The target was a YbjN domain-containing protein. The site considered here combined helices, a short stretch of strand and adjoining loops, with both hydrophobic and charged side chains.

Target sequence: MSTRPRRRALDRGRADRDAPVQRTAPLSRSRVQTYLVSRGYAIGMDDDGDLTGTWDGDRFWFVLTGDEDEVLQVRGRWHRTLPSARRSATLLAVNDWNRERIWPKVYLREEDDRLALYTEVSVDLEHGVTDDQLAQLVACGLGTGVQFFAALAGLVPEEDSAGGGHPEQHRP

The starting binder was a 116-residue nanobody: QLQLVESGGGLVQAGGSLRLSCTASGSTLVAGWFRQGPGKEREFVAVIIIPLGRTYYVDSVKGRFTISRDNAKNTLYLQMNSLKSEDTAVYYCAATSPENLPGNYWGKGTRVTVSS

Here is the predicted structure of the unmutated complex.
């Protein structure tokens, strides 16, 4: 039976070799894009010039913000929406979720008489960051958002939400 | 899967000190402490963003608690000074991992009781 995944034995030896010393450098869109492309992700750019892609049907943005573009923000939007009648209950749930996790932070927006749920990880990189550190921050910002939406899908009955066919790209 | 093991909880008199430890089985990116007091919801206490060395604290512990990390031992610490009865809680270590399955991971907690 050949159903087991193959191992990448040779490339797992990173811990056995000293990595070259990396220097910190300012955050830049090109550095974020280089990482995302290196993972083979299909990445586009939205109308505001922010890098964006879709994971498991959910939209994510990689935004540089702050007065000098020094803040990395990884933002996600769940592809399903909730009825506006659920606003108060949803706000209470969001508050509970934010109190009990490091990342991501969750918030809701009212969009077209529905509630959209967003995740956000924001990190101030005013003193720069190495390539490896940037990769870890981007990967974790994305991964915690993906993990949250997967868990959320299991907690919210489909009759209490709606999914459009293809998730729309939304601007903050 | 990241494993987090807390230790160092116990009974201490008000005004005393205690040091909590949390050992991680793998790499962490953001790590911190939460606590849940009797009849209360779990609340944030302190966090460190490991690559940056940046720390944040809930207001009620500022100046009394210090979060720190020993990278060689992959261990997170919470030094708790000037303890008050309202600090009585189960303290949980929490972390995100940049590897394998990124996400939030939690320890089982360690109990701290501050007697007046």
């Amino acid at each position: 039976m050949s159903t087991r995944p193959r191992r990448r034995a040779l490339d797992r030896g990173r811990a056995d070799r000293d990595a070259p010393v990396q220097r910190t450098a300012p955050l830049s869109r090109s550095r974020v894009q280089t990482y995302l492309v290196s993972r083979g992700y299909a990445i586009g750019m939205d109308d505001d010039g922010d890098l964006t892609g879709t994971w498991d049907g959910d939209r994510f943005w990689f935004v540089l913000t702050g007065d000098e573009d020094e803040v990395l923000q990884v933002r996600g939007r769940w592809h399903r929406t909730l009825p506006s009648a659920r606003r108060s209950a949803t706000l209470l749930a969001v508050n509970d979720w934010n109190r009990e996790r490091i990342w991501p932070k969750v918030y809701l927006r009212e969009e077209d008489d529905r509630l959209a749920l967003y995740t956000e990880v924001s990190v101030d990189l005013e003193h720069g960051v190495t390539d490896d550190q940037l990769a870890q921050l981007v990967a974790c910002g994305l991964g915690t958002g993906v993990q949250f939406f997967a868990a959320l899908a299991g907690l919210v009955p489909e009759e209490d939400s709606a999914g459009g066919g293809h998730p729309e790209q939304h601007r903050p | 899967q990241l494993q987090l093991v807390e230790s160092g909880g116990g009974l201490v008199q008000a005004g005393g000190s205690l040091r909590l430890s949390c050992t991680a089985s793998g790499s962490t990116l953001v790590a911190g402490w939460f606590r849940q007091g009797p009849g209360k919801e779990r609340e944030f206490v302190a966090v460190i963003i490991i690559p940056l060395g940046r720390t944040y604290y809930v207001d009620s512990v500022k100046g009394r608690f210090t979060i720190s990390r020993d990278n060689a031992k992959n261990t997170l610490y919470l030094q708790m000074n000037s303890l008050k009865s309202e600090d009585t809680a189960v303290y949980y270590c929490a972390a995100t991992s940049p590897e394998n399955l990124p996400g939030n991971y939690w320890g089982k907690g360690t109990r701290v009781t501050v007697s007046s």

Residues are numbered sequentially along each chain, not by an antibody scheme, and every mutation was in the binder. All structures and binding outcomes were computed, and none was measured in the lab.

## Mutant 1: G103R

The starting nanobody, the first working design, could not be placed reliably on the target, so G103 had no known partners. G103R gave a predicted loss in affinity and was dropped. The mutant could not be placed either, leaving no contacts to explain the loss.

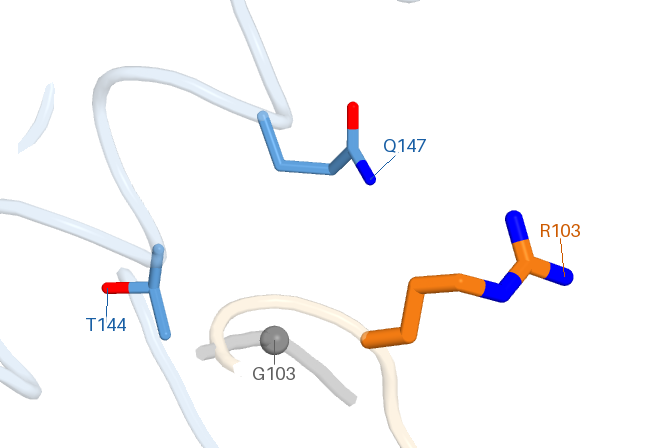
G103R with target T144 and Q147, showing the old side chain in gray, the new one in orange and target residues in blue. The close-ups each come from a single predicted structure, whose polar contacts are dashed; the text goes by what most predictions agree on, which may be fewer bonds.

## Mutant 2: P51F

P51 likewise had no assignable contacts. P51F was predicted to strengthen binding and became the working design. The nanobody now took a defined position, with F51 against target L125, Q133 and L137. The aromatic ring probably supplied a hydrophobic anchor between the leucines, though removing proline may also have freed the backbone.

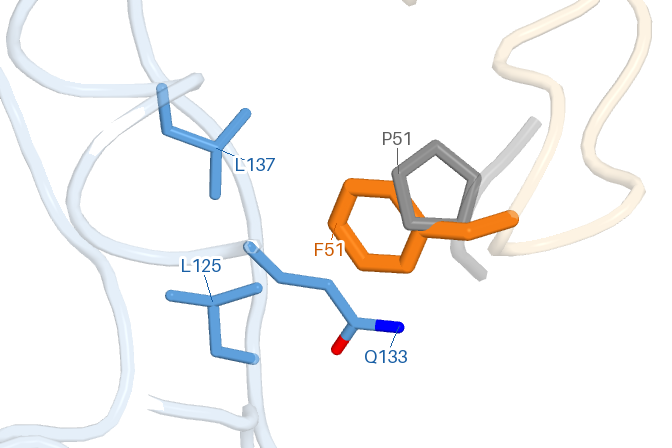
P51F with target L125, Q133 and L137.

## Mutant 3: L52F and E99T

Binder L52 grazed target V123 and D124, while binder E99 had no consistent partner. With L52F and E99T, modelled binding seemed far weaker than for the working design, and neither was kept. No reliable complex emerged. The ring may have been too bulky, but either mutation could have been responsible.

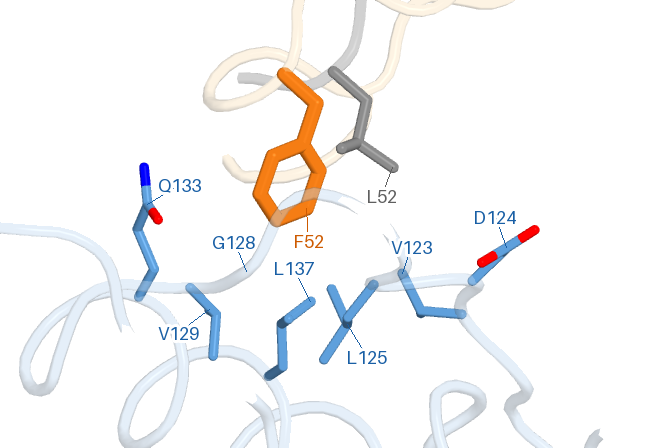
L52F with nearby target residues, including V123, D124 and L125.

## Mutant 4: G103A

G103A added a methyl group where glycine lightly brushed target T144 and Q147. The prediction was strongly unfavorable, so glycine stayed. The binder's placement became uncertain, suggesting that this loop had little spare room or needed a backbone shape that glycine adopts most easily.

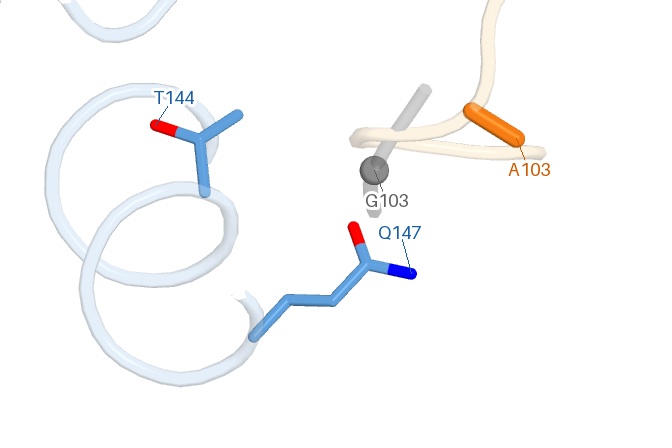
G103A with target T144 and Q147.

## Mutant 5: F51P and N104R

F51P removed the ring lying against target L125, Q133 and L137. N104R replaced an asparagine hydrogen-bonded to target Q147 and the backbone of target W103. This mutant was expected to bind far less avidly than the working design and was discarded. It had no dependable pose. Reverting to proline could alone account for that, so the arginine's effect remained unknown.

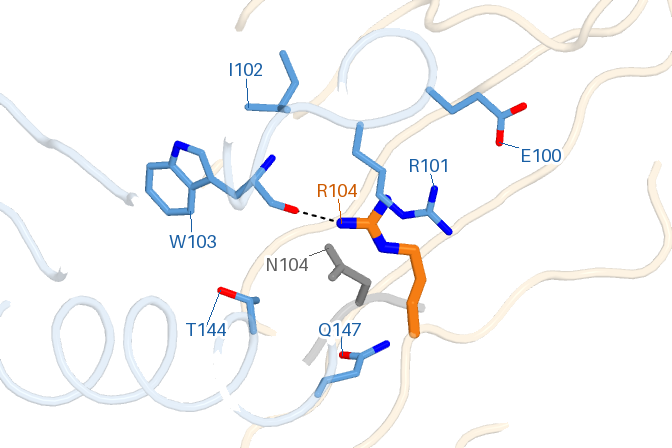
N104R with target E100 to W103, T144 and Q147.

## Mutant 6: R54I

Binder R54 made only glancing contact with target D124. With R54I, binding was expected to stay about level, and the working design kept arginine. I54 skimmed target V123, D124 and L125, and the nanobody shifted. Binder E41 met target R99 and binder I49 met target W103 and V123, while binder L29 left target W103, L137 and C140. These gains and losses may have cancelled.

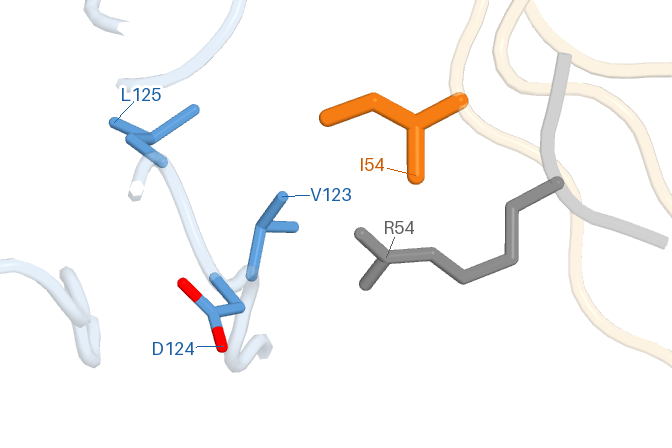
R54I with target V123, D124 and L125.

## Mutant 7: L52K

L52K put a positive charge where leucine just reached target V123 and D124. It produced a large computed loss in affinity, so leucine stayed. No convincing pose remained, despite the nearby aspartate's opposite charge. Lysine may have been poorly suited to the edge of a hydrophobic patch.

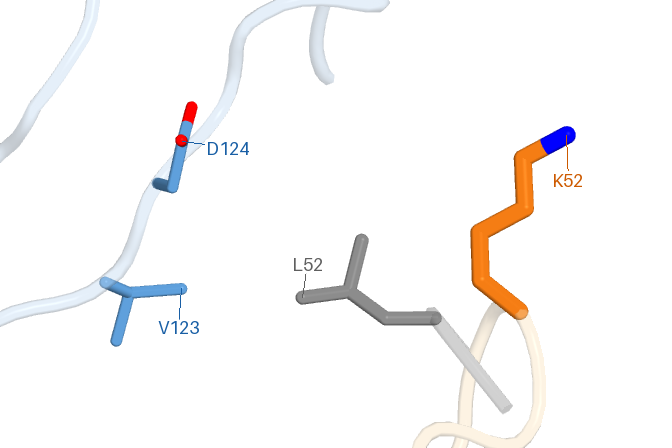
L52K laid onto the working design's pose, with target V123 and D124.

## Mutant 8: E99D and P102R

Binder E99 lacked a lasting contact, whereas binder P102 rested on target A139. Together, E99D and P102R greatly weakened predicted binding and were rejected. The complex was no longer well defined. Trading a compact, rigid proline for a long, charged residue against a helix seemed the likelier cause, although it was not tested alone.

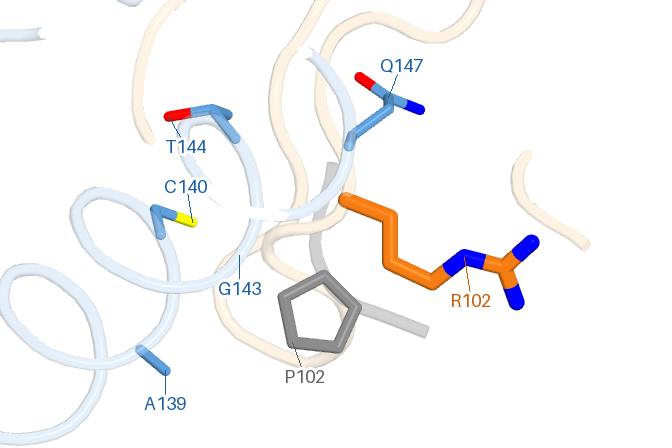
P102R laid onto the working design's pose, with target A139, C140, G143, T144 and Q147.

## Mutant 9: S27Y and P98F

Binder S27 grazed target Q136, and binder P98 sat against target Q136 and C140. With S27Y and P98F, computed binding strength appeared far below that of the working design, which was retained. The mutant found no clear placement. One or both rings may have crowded the helix around target Q136.

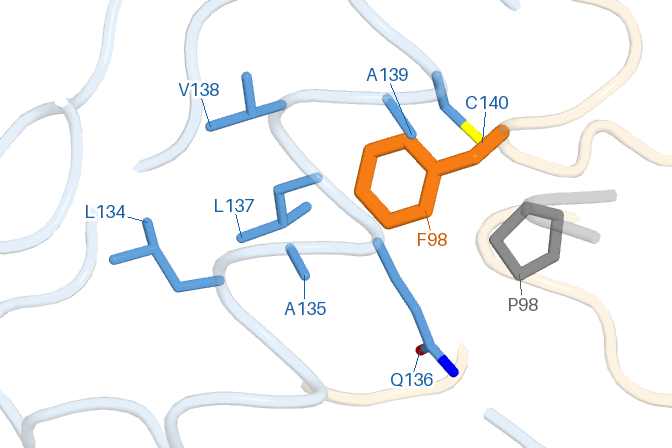
P98F laid onto the working design's pose, with target L134 to C140.

## Mutant 10: F51S and E99H

F51S put a small polar residue in place of the ring contacting target L125, Q133 and L137, while E99H changed a residue without a regular partner. The pair was predicted to be highly unfavorable and was dropped. The defined pose disappeared, again consistent with an anchoring role for F51, though H99 may have contributed.

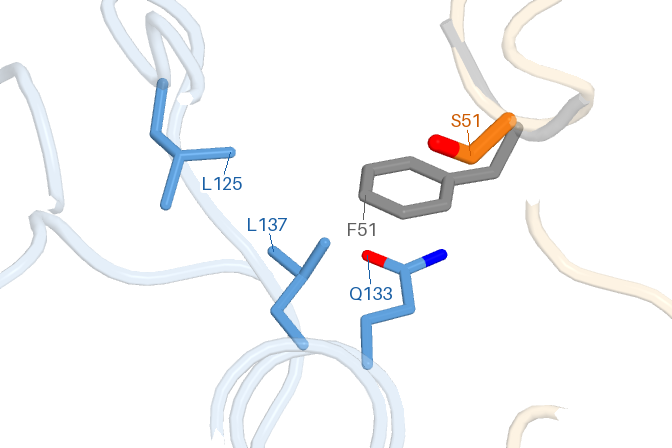
F51S laid onto the working design's pose, with target L125, Q133 and L137.

## Mutant 11: L101P and N104Q

Binder L101 had no persistent contact, and binder N104 hydrogen-bonded to target Q147 and the backbone of target W103. With L101P and N104Q, the nanobody was predicted to bind more avidly, and both entered the working design.

P101 also lacked a steady partner. Q104 now hydrogen-bonded to the backbone of target E100 and I102 and leaned on target R101. Glutamine's extra methylene plausibly let its amide reach these groups, while proline may have stiffened the binder loop. Their contributions could not be separated.

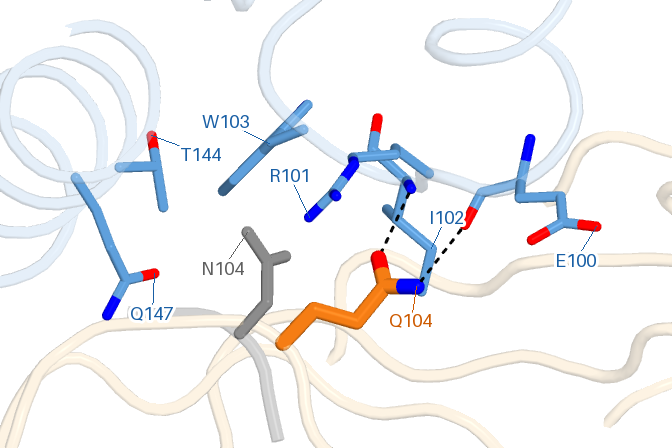
N104Q with target E100 to W103, T144 and Q147.

## Mutant 12: R54I

R54I returned in a working design whose R54 now hydrogen-bonded to the backbone of target D124. Binding was expected to decrease sharply, so arginine stayed. The mutant could not be positioned reliably. Isoleucine's side chain cannot make that bond, which may explain why a previously neutral mutation became costly. A mutation's effect can depend on the rest of the design.

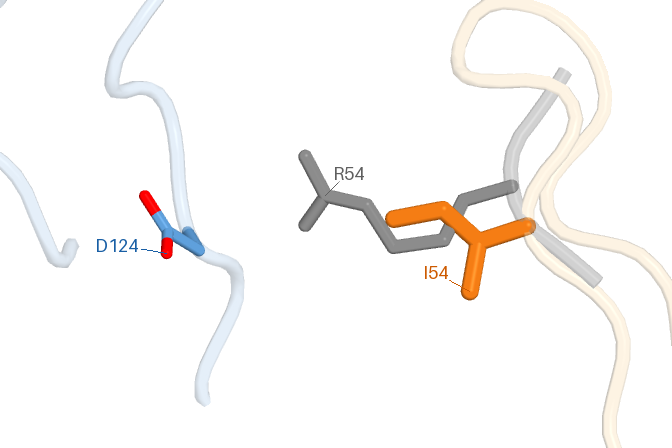
R54I with target D124.

## Mutant 13: V30D and G103N

Binder V30 lay against target I102 and W103, and binder G103 brushed target T144 and Q147. V30D with G103N gave a large predicted loss in affinity and was discarded. No trustworthy pose was found. Burying aspartate against hydrophobic residues is usually costly, but even alanine had been poorly tolerated in place of G103, so either change might have sufficed.

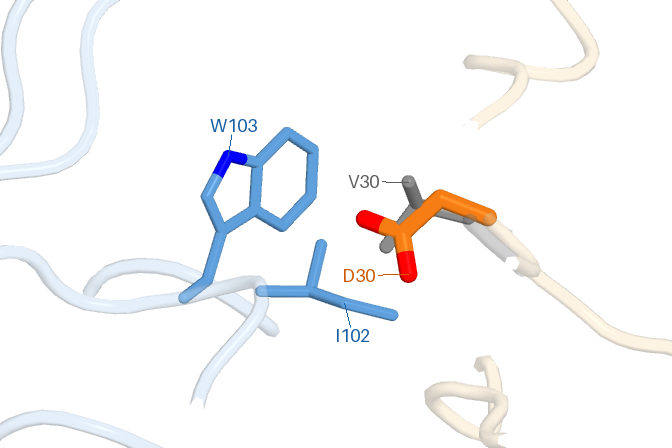
V30D laid onto the working design's pose, with target I102 and W103.

## Mutant 14: L29S

Binder L29 nestled among target W103, Q136, L137 and C140. L29S greatly weakened modelled binding and was not kept. The nanobody lost its defined placement, probably because small, polar serine could not fill the largely hydrophobic space between the target's loop and helix.

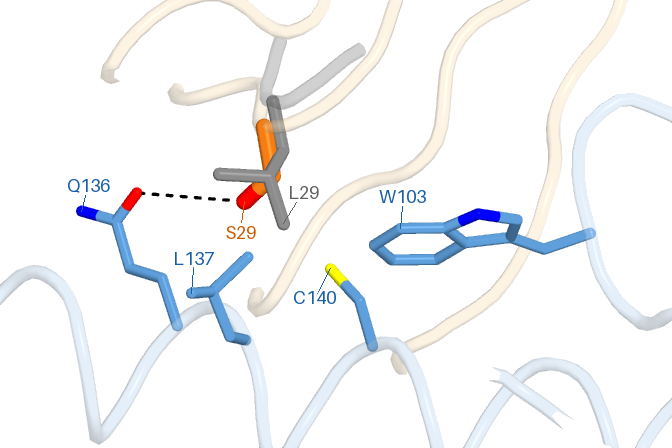
L29S with target W103, Q136, L137 and C140.

## Mutant 15: T96I

Binder T96 rested against target C140. With T96I, predicted binding strength appeared far higher, and this became the working design.

I96 lay against target I102 and W103. Isoleucine retains threonine's branching but replaces its hydroxyl with an ethyl group, which likely suited this nonpolar pair. Elsewhere, binder R42 gained a salt bridge to target E100, and binder I49 met target W103 and V123. Binder F34 lost contact with target R101, as did binder P98 with target C140. The benefit may therefore have included a wider resettling of the interface.

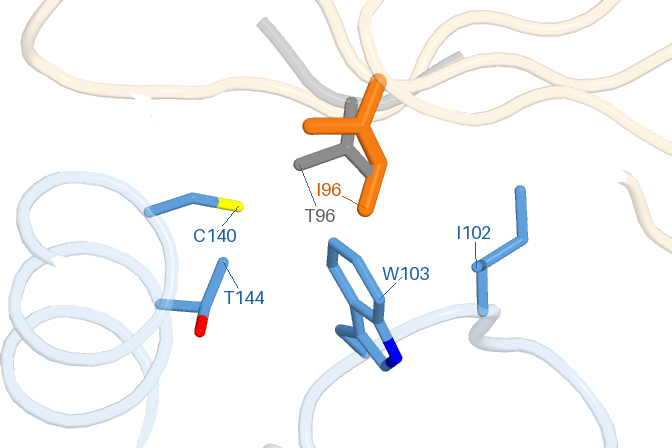
T96I with target I102, W103, C140 and T144.

## Mutant 16: F51L

Binder F51 now contacted target V129, Q133 and L137, and F51L substituted a smaller hydrophobic residue. The computed effect was strongly unfavorable, so phenylalanine stayed. L51 still reached target Q133 and L137 but missed V129. Binder L29 also lost target W103, and binder R42 lost its salt bridge to target E100. Hydrophobicity alone seemed insufficient, and the ring's size and shape probably helped seat the whole nanobody.

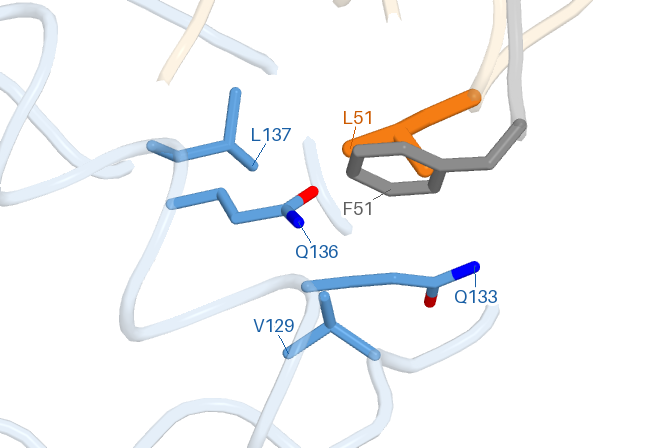
F51L with target V129, Q133, Q136 and L137.

## What the predictions favored

The best design was mutant 15, carrying P51F, T96I, L101P and N104Q. It had a confidently modelled interface and was predicted to bind far better than the start.

Final sequence: QLQLVESGGGLVQAGGSLRLSCTASGSTLVAGWFRQGPGKEREFVAVIIIFLGRTYYVDSVKGRFTISRDNAKNTLYLQMNSLKSEDTAVYYCAAISPENPPGQYWGKGTRVTVSS

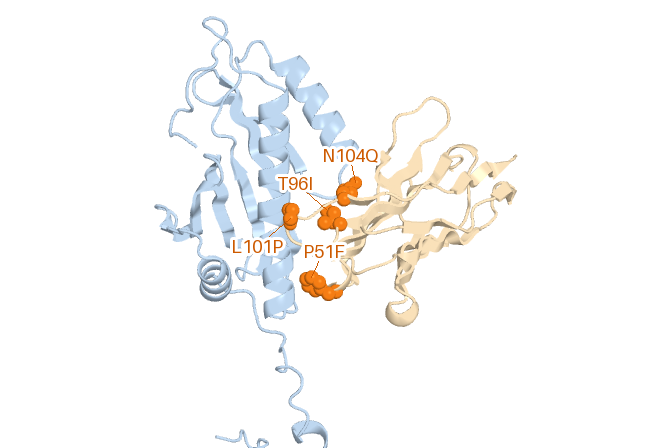
The final complex, with the target in pale blue, the binder in pale orange and side chains that differ from the start as orange spheres.

The predictions favored hydrophobic coverage of two neighboring target patches. Around target I102 and W103, this came from aliphatic binder residues, notably L29 and I96, supported by V30, V47 and I49. Around target V129, Q133 and L137, phenylalanine was the preferred residue among those tried at binder position 51, with binder L52 covering nearby target L125.

Polar contacts bordered these patches. Binder R54 and R42 formed salt bridges with target D124 and E100, respectively, and the amide of binder Q104 reached the target backbone. Binder P102 fitted along the target helix from C140 to Q147, with glycine favored at binder position 103.

The predictions argued against shrinking binder F51, making L29 small and polar, putting lysine at 52, enlarging G103, or removing R54 once it bonded to the target. Charges at binder positions 30 and 102 and aromatic rings at 27 and 98 also looked risky, though that evidence came only from paired mutations.